Biochemist: Which surface of the target does the binder cover?

Structural biologist: A mostly helical patch on a nucleotide-binding protein from Thermococcus, where hydrophobic side chains lie among charged ones. All the structures and outcomes we discuss are model predictions, not experimental results.

Biochemist: The target sequence is: MRVAVNSSPLIFLAKLKLLNILKELFDEVYITDAVYQETVVEGAGHEEAIDIENAGFLKRASVGNQRVVKFLLEMIDHGEAETIAFAIENDVDLVVLDDKDARKVARGFGLRVTGTLGLLLLARRKGLIDAIEPYIEELRKNGFRISDEVVRKILESAGEL

The starting design, a 94-residue minibinder, is: EDEDDEGGEEEEYDAFRLYRAIKGSESAEALIRAFRRMIPVLRRAMKRDPRRADRIRRMFFNAALELIKHGNLDDDQFEELIEAAMEFFRLFMR

This is the structural model for those sequences.
């Protein structure tokens, strides 16, 4: 399974020290030039940026069709636009996006979409982590916005309620 | 103005016709015009039934992608497509 990952999920997995779950879950993990810029370059000096830069399994990718990127930029952010454009151009199996609007756009193009919470659920089901709930608590402490209803649904789906 | 539930089925049929026209058309101008004709259809569909709106939205985005990749748009036609997409996006994102 080939996946393209946006900046938000990449940063939050790095904060959780869970970047390696991407390597375990997927055969190929792509980040675009915009995502690299938003995480490694703009985050220079932060532990998350160092960890992302050192994650050798992350494949750098450039988007070929810049008209698709320009079209998407009218609707969503640069990292999101490049992630979606790359996925369309290269028949990526899954995109990882947290922003509500970006997820709507990706689904509009028929792409399969998950987010940071969906990755935690996959990792839990594969036995890569023992439980989701402690990571959700850490996500909230790090500024990840998530409703109590979504938390309850994720924990129920994982068998932790 | 038609606001009943049967209007939703008509809207979905119109979106399907648009999608077929885009895949079969030789004219970028005609495709962009069809794009714009879907905006009021999408406005009504999004107001009534989010599930129909989702299917129509997917056809709209796939049509835009076909135009960008295969429509042989010149720069003016591409800017016109962007303007039409912004009109839709204002509706979609509300």
């Amino acid at each position: 399974m080939r996946v393209a990952v946006n900046s938000s999920p990449l940063i939050f997995l790095a904060k959780l020290k869970l970047l390696n779950i991407l390597k375990e879950l997927f055969d190929e993990v792509y980040i675009t030039d915009a995502v690299y810029q938003e995480t490694v370059v703009e985050g220079a000096g932060h532990e998350e940026a160092i960890d992302i830069e050192n994650a050798g399994f992350l494949k750098r990718a450039s988007v070929g069709n810049q008209r698709v990127v320009k079209f998407l930029l009218e609707m969503i952010d640069h990292g999101e636009a490049e992630t979606i454009a790359f996925a369309i151009e290269n028949d990526v199996d899954l995109v990882v996006l947290d922003d509500k609007d970006a997820r709507k756009v990706a689904r509009g193009f028929g792409l399969r979409v998950t987010g940071t919470l969906g990755l935690l659920l996959l990792a839990r089901r594969k036995g890569l982590i023992d439980a989701i709930e402690p990571y959700i608590e850490e996500l909230r402490k790090n500024g990840f916005r998530i409703s109590d209803e979504v938390v309850r649904k994720i924990l129920e789906s994982a068998g932790e309620l | 103005e038609d606001e009943d539930d049967e209007g939703g089925e008509e809207e979905e049929y119109d979106a399907f016709r648009l999608y077929r026209a885009i895949k079969g058309s030789e004219s970028a101008e005609a495709l962009i015009r069809a794009f714009r004709r879907m905006i009021p259809v999408l406005r009504r569909a999004m107001k009534r039934d989010p599930r129909r709106a989702d299917r129509i939205r997917r056809m709209f985005f796939n049509a835009a992608l076909e135009l960008i990749k295969h429509g042989n748009l010149d720069d003016d036609q591409f800017e016109e497509l962007i303007e039409a997409a912004m009109e839709f996006f204002r509706l979609f994102m509300r």

How do they meet?

Structural biologist: Through the binder's helices 3 and 4 and the loop between them. They cover the target's hydrophobic V68, F71, M75, V105 and F109, along with its charged R67, K70, E74, D101 and K104. Each step edits the binder and is compared with the template, the best design so far.

Biochemist: The first step is F61M/I68T/D74E/F89H. Is that variant predicted to be a stronger binder?

Structural biologist: No, a weaker one, and it has no reliable pose. In helix 3, F61 lies against the target's V105, G108 and F109, and I68 against its R67, V68 and F71. The binder's loop residue D74 grazes target R67, and F89 in helix 4 rests on target M75. Losing hydrophobic surface in helix 3 may hurt, but the four edits can't be separated.

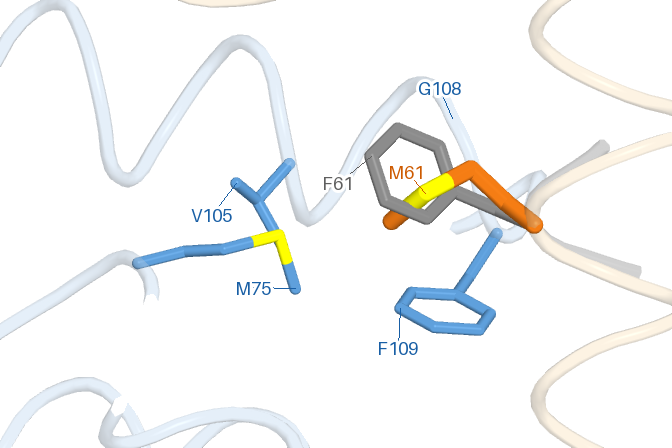
F61M beside target M75, V105, G108 and F109, with the old side chain gray, the new one orange and target residues blue. Only one of the repeated predictions is pictured each time, with dashes for its possible hydrogen bonds; the text counts only contacts that most of the models share.

Biochemist: Weaker or stronger in the model: the binder with A64L/I68V?

Structural biologist: Weaker, with no dependable placement on the target. Both helix 3 positions touch the target's F71. One grows while the other shrinks, and the pair may no longer fit around that ring.

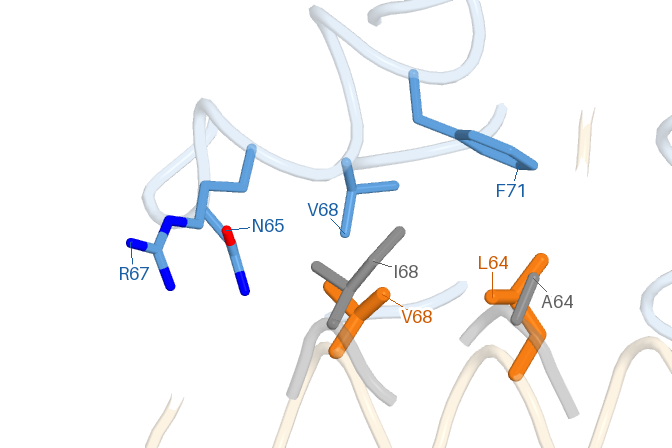
I68V and A64L near target N65, R67, V68 and F71.

Biochemist: Does A85I strengthen the binder's predicted hold?

Structural biologist: No, predicted binding gets much weaker, and the model can't settle on a pose. A85, in helix 4, also sits against the target's F71. I infer that a methyl group fits there, while branched isoleucine pushes the surfaces apart.

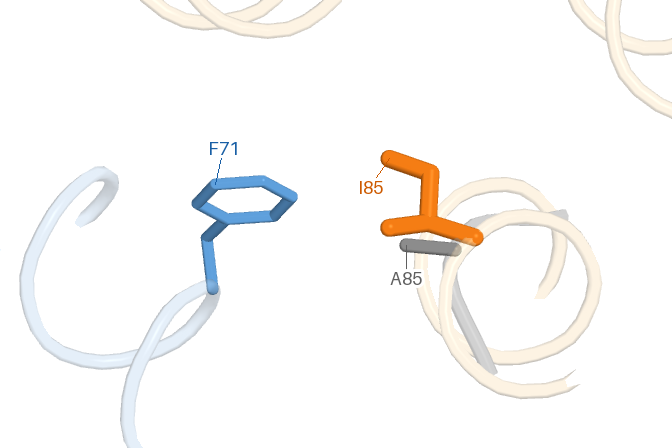
A85I next to target F71.

Biochemist: Is modelled binding enhanced by I82K?

Structural biologist: Yes, enhanced. I82, in helix 4, lies against the target's K70 and E74. Lysine contacts target F71 and E74 and forms a salt bridge with the latter. The binder's F78 also reaches F71, although its E79 loses a salt bridge to K70. Lysine probably suits this spot because its carbon chain can cover a ring while its tip pairs with an acid. This becomes the template.

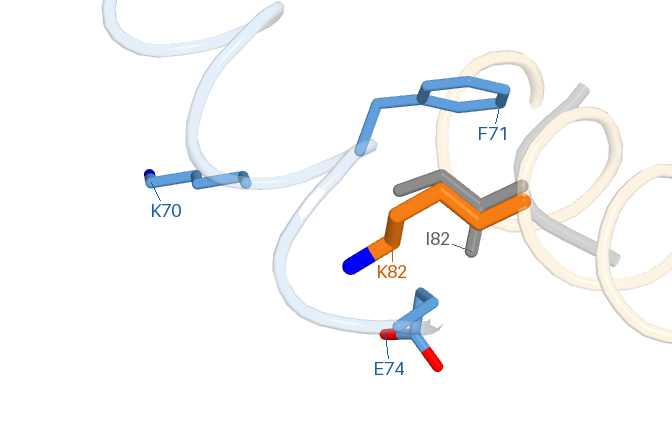
I82K with target K70, F71 and E74.

Biochemist: Is predicted binding impaired by I68L?

Structural biologist: Yes, severely. Leucine keeps the target's F71 and gains a backbone hydrogen bond to its N65, but gives up isoleucine's packing on R67 and V68. The binder's F78 also slips off F71. The two side chains are isomers, so this helix 3 site seems to need a particular shape as well as hydrophobicity.

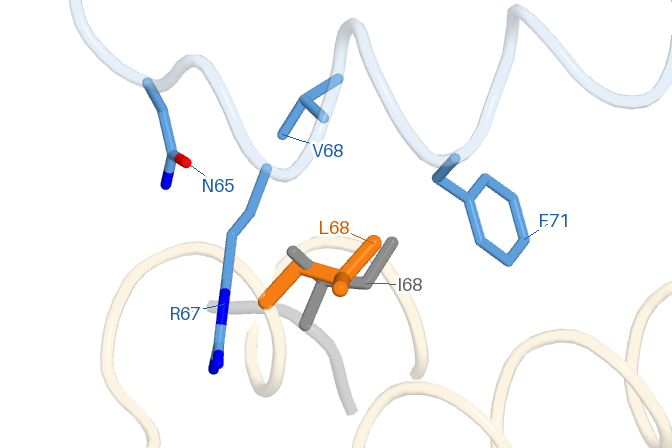
I68L among target N65, R67, V68 and F71.

Biochemist: Is the E9Y/R43I/R94S variant expected to bind more strongly?

Structural biologist: Yes, more strongly, and all three edits carry forward. Positions 9 and 43, in helices 1 and 2, make no lasting target contact before or after. At the binder's end, S94 brushes the target's K104, where R94 had no steady partner. Elsewhere, binder D74 gains a backbone hydrogen bond to target R67, F89 reaches F71 and F92 packs against K104. Removing a positive charge near that lysine might help, but the contacts don't single out a cause.

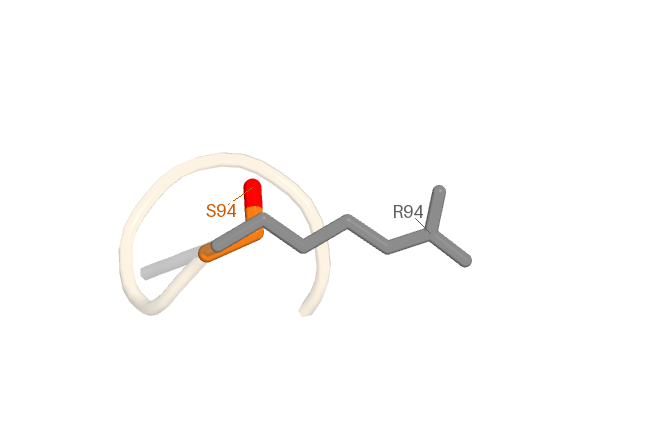
R94S, with no target residue close enough to be drawn.

Biochemist: And L31M/K69E/G71A/M93I: predicted weaker or stronger?

Structural biologist: Stronger, so it is the new template. The binder's position 31 in helix 2 and position 71 in the loop stay clear of the target. In helix 3, K69 skims target N65, and glutamate skims both N65 and I88. In helix 4, M93 by now touches target M75, D101 and V105, while isoleucine keeps only M75. These contacts don't explain the gain.

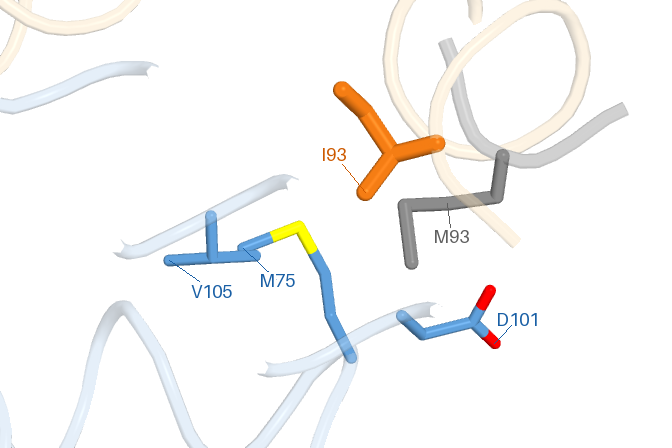
M93I near target M75, D101 and V105.

Biochemist: Does A64I/K82R/F92D/I93W tighten the modelled grip?

Structural biologist: No, it loosens it greatly. I64 still meets the target's F71, and R82 keeps lysine's contacts, salt bridge included. In helix 4, D92 loses phenylalanine's light touch on target K104, and W93 leaves target M75 for K104 and V105. Extra bulk at 64 or 93 could be responsible, but neither is tested alone.

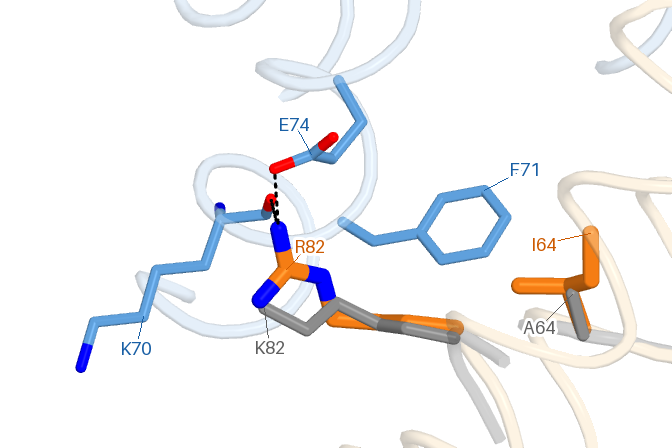
K82R and A64I with target K70, F71 and E74.

Biochemist: Is binding enhanced by N62Y/D74I, according to the prediction?

Structural biologist: No, it is predicted to diminish. N62, in helix 3, hardly reaches the target's G108, whereas tyrosine packs against its F109 and hydrogen-bonds to that residue's backbone. In the binder's loop, however, I74 loses aspartate's backbone hydrogen bond to target R67. Removing an acid near that arginine may outweigh the new contacts, or tyrosine may carry its own cost.

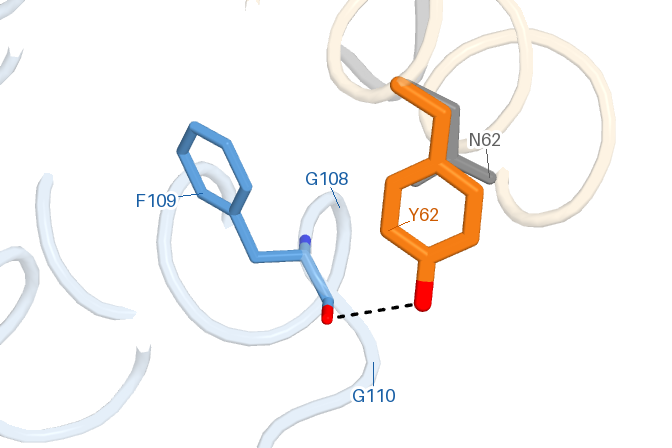
N62Y beside target G108, F109 and G110.

Biochemist: Does the model find binding impaired by A64F/F78E/K82V/F89W?

Structural biologist: Yes, heavily, and no trustworthy pose emerges. All four template residues touch the target's F71. The edits add bulk at 64 and 89, swap the ring at 78 for a charge and remove the lysine that pairs with target E74. Any of these could spoil the fit.

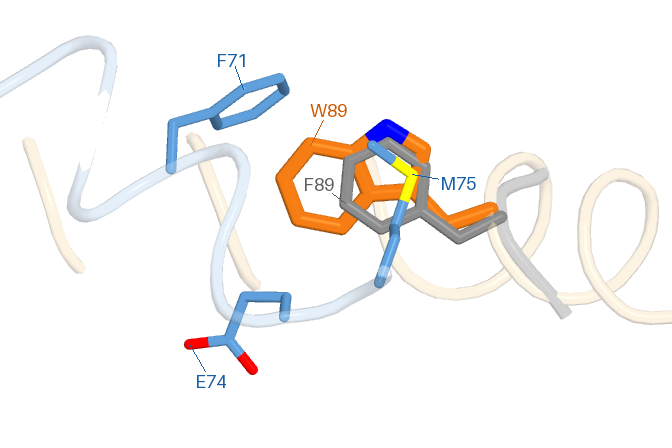
F89W overlaid on the template's pose, with target F71, E74 and M75.

Biochemist: Is F78K alone predicted to make a stronger binder?

Structural biologist: No, a far weaker one, whose placement is uncertain. F78, in helix 4, lies against the target's R67, K70 and F71. A broad ring can cover the carbon chains of those basic residues and meet the aromatic one. Lysine presumably loses that packing, and it also brings a positive charge near two others.

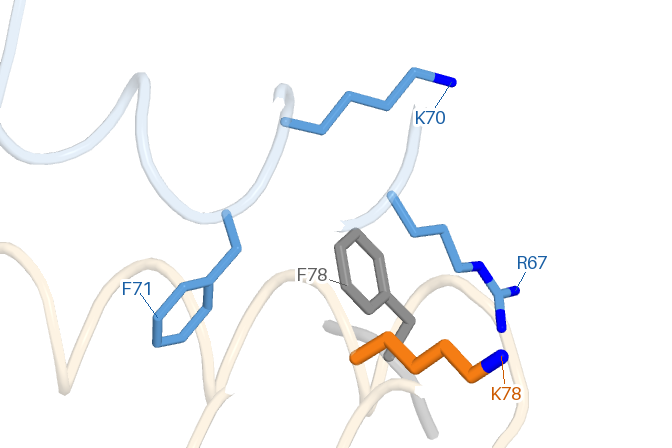
F78K overlaid on the template's pose, with target R67, K70 and F71.

Biochemist: Which way does predicted binding go with L65I, weaker or stronger?

Structural biologist: Weaker. L65, in helix 3, rests on the target's F109. Isoleucine keeps that contact and adds target V68, and the binder's R57 is no longer close to the like charge of target K104. That all sounds favorable, so the contacts don't account for the loss. Isoleucine's lower preference for helices is one possibility.

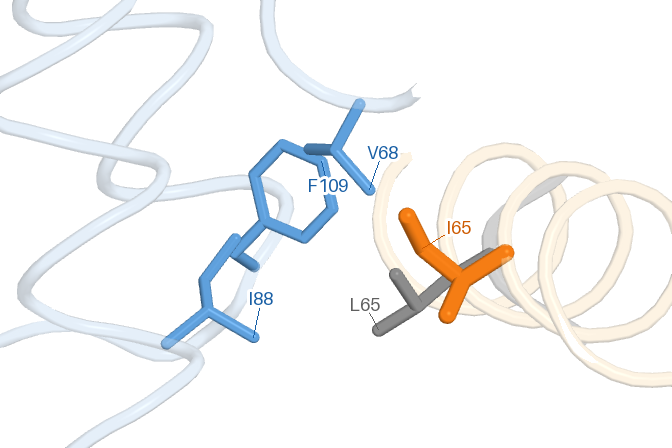
L65I with target V68, I88 and F109.

Biochemist: Does F61W/D75G/F78M/F89Y strengthen the computed interaction?

Structural biologist: No, it becomes much weaker and has no clear pose. In the template, F61 spans the target's F71, M75, V105, G108 and F109, so tryptophan may be hard to accommodate. Glycine can't make the salt bridge from binder D75, in helix 4, to target R67. The ring at 78 goes too, and the one at 89 gains a hydroxyl, so the cause is unresolved.

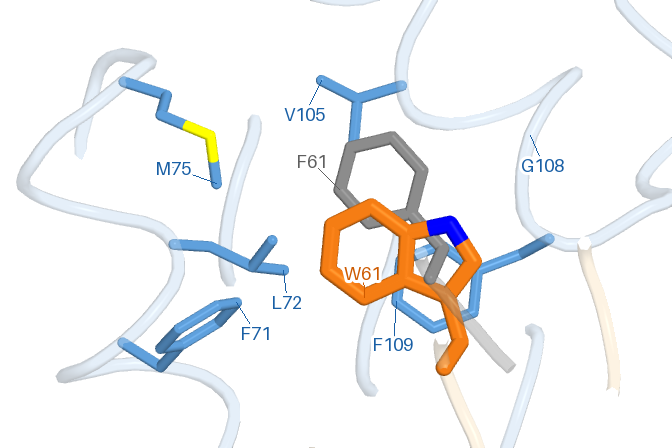
F61W among target F71, L72, M75, V105, G108 and F109.

Biochemist: Is expected binding enhanced by A64V/F78E/K82W?

Structural biologist: No, sharply diminished, and the model can't place this binder reliably. Glutamate might seem a good partner for the target's R67 and K70, but it costs the ring that packs on them. Valine may also crowd target F71, and tryptophan can't form a salt bridge with target E74.

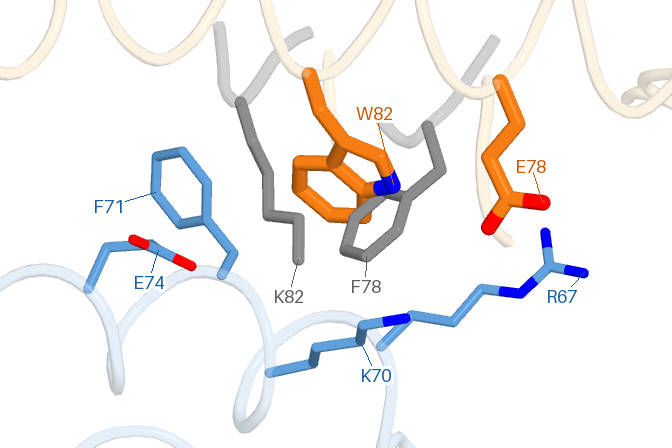
K82W and F78E with target R67, K70, F71 and E74.

Biochemist: Is modelled binding impaired by L65Y/E69D/D75H/F78L?

Structural biologist: Yes, badly, with no credible pose. The edits enlarge the residue on the target's F109, shorten one that only skims its N65 and I88, and remove the acid paired with its R67. Leucine keeps position 78 hydrophobic, but with three other edits present we can't tell whether it could replace the ring.

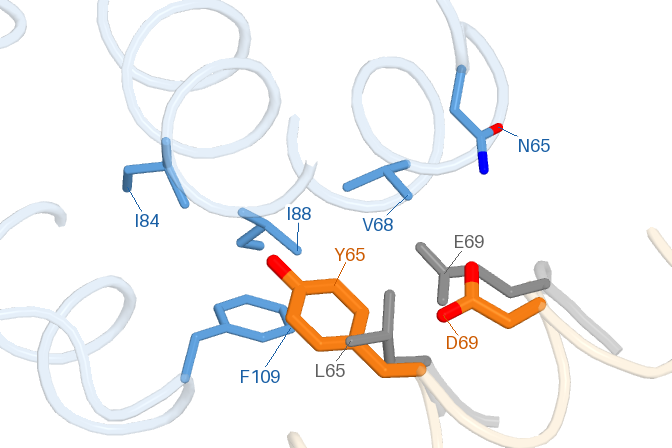
L65Y and E69D overlaid on the template's pose, with target N65, V68, I84, I88 and F109.

Biochemist: Is the I39L/F61M/F89Y variant a stronger binder in the prediction?

Structural biologist: No, it is predicted to be much weaker. Position 39, in helix 2, stays off the interface. M61 keeps the target's M75, G108 and F109 but loses F71 and V105. Y89 keeps M75 and trades packing on target F71 and E74 for hydrogen bonds to D101 and the M75 backbone. Binder D74 also loses its hydrogen bond to target R67. I suspect the reduced coverage at 61, though that edit isn't isolated.

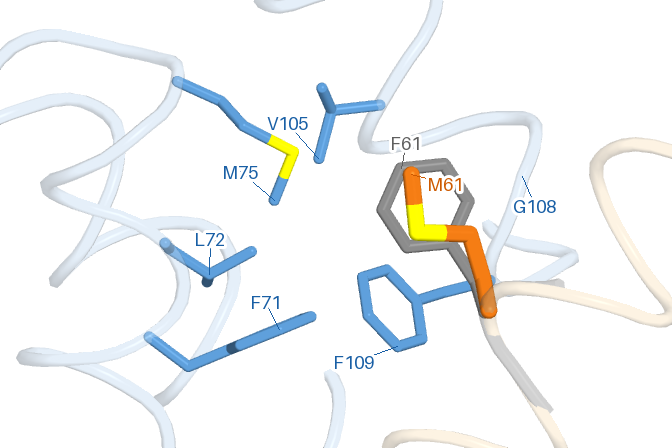
F61M among target F71, L72, M75, V105, G108 and F109.

Biochemist: Weaker or stronger, as computed: the binder with M86R/F89H?

Structural biologist: Stronger, and both helix 4 edits join the template. M86 only packs against the target's E74, while arginine adds a salt bridge. H89 stays on target M75, leaves F71 and E74, and hydrogen-bonds to D101 and the M75 backbone. Binder A85 now also touches E74 and M75, and binder R57 packs on target K104. In exchange, binder K82 loses its salt bridge and its F71 contact, and binder D74 its hydrogen bond to R67.

Biochemist: So is histidine responsible?

Structural biologist: We can't say. F89H also appears in the weaker first step, and tyrosine makes the same hydrogen bonds in a much weaker variant. Both of those include F61M, so polar contacts here may pay off only while the hydrophobic center is intact.

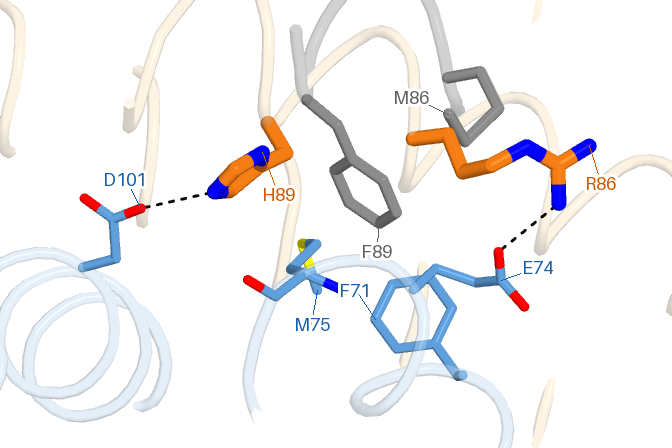
F89H and M86R with target F71, E74, M75 and D101.

Biochemist: Does L73F strengthen the predicted hold on the target?

Structural biologist: No, it weakens it. This loop residue keeps its backbone hydrogen bond to the target's R67, and the new ring packs against that arginine. But binder D75 loses its salt bridge to R67, and binder F78 comes off target F71. The ring seems to gain its contact at the expense of more useful ones.

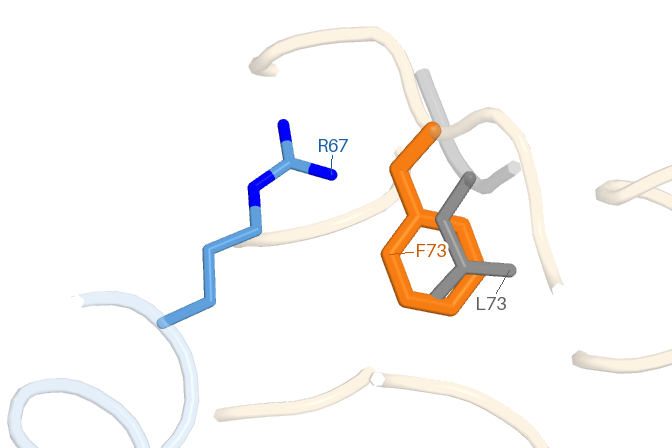
L73F beside target R67.

Biochemist: Which design is best overall?

Structural biologist: The template from the M86R/F89H step, which carries E9Y/L31M/R43I/K69E/G71A/I82K/M86R/F89H/M93I/R94S. It is predicted to bind far better than the starting design, and its modelled interface is confident.

Its sequence is: EDEDDEGGYEEEYDAFRLYRAIKGSESAEAMIRAFRRMIPVLIRAMKRDPRRADRIRRMFFNAALELIEHANLDDDQFEELKEAAREFHRLFIS

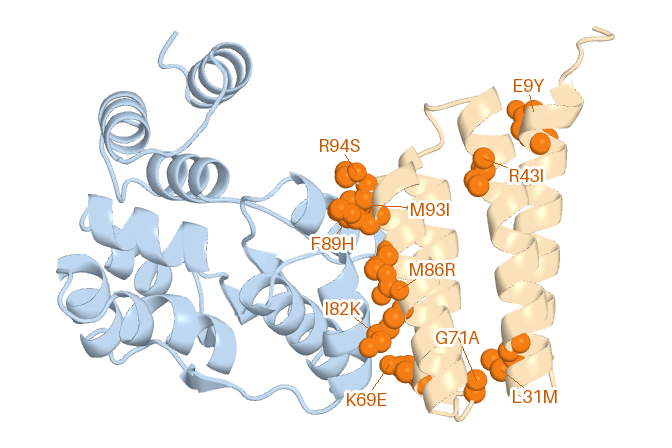
The final complex, with the target pale blue, the binder pale orange and side chains that differ from the start as orange spheres.

Biochemist: What does this target want from a binder?

Structural biologist: The predictions favor a closely fitted hydrophobic center around the target's F71. Binder F60, F61, A64, I68, F78, L81 and A85 all touch that ring, while F61 and L65 cover target F109. Single edits support isoleucine at 68, phenylalanine at 78, alanine at 85 and leucine at 65. The case for F61 and a small residue at 64 rests on combined edits.

Around that center, they favor polar partners. Binder D75 and the L73 backbone hold the target's R67. Long basic side chains at 82 and 86 face target E74, with R86 supplying the final salt bridge. H89 hydrogen-bonds to target D101 and the M75 backbone, and I93 ends up against target D101, K104 and V105.

The predictions argue against added bulk at 64, 73 or 85, a charge at 78, and assuming that leucine and isoleucine are interchangeable. They also caution against gaining a contact at the rim if it disturbs the packing on the target's F71.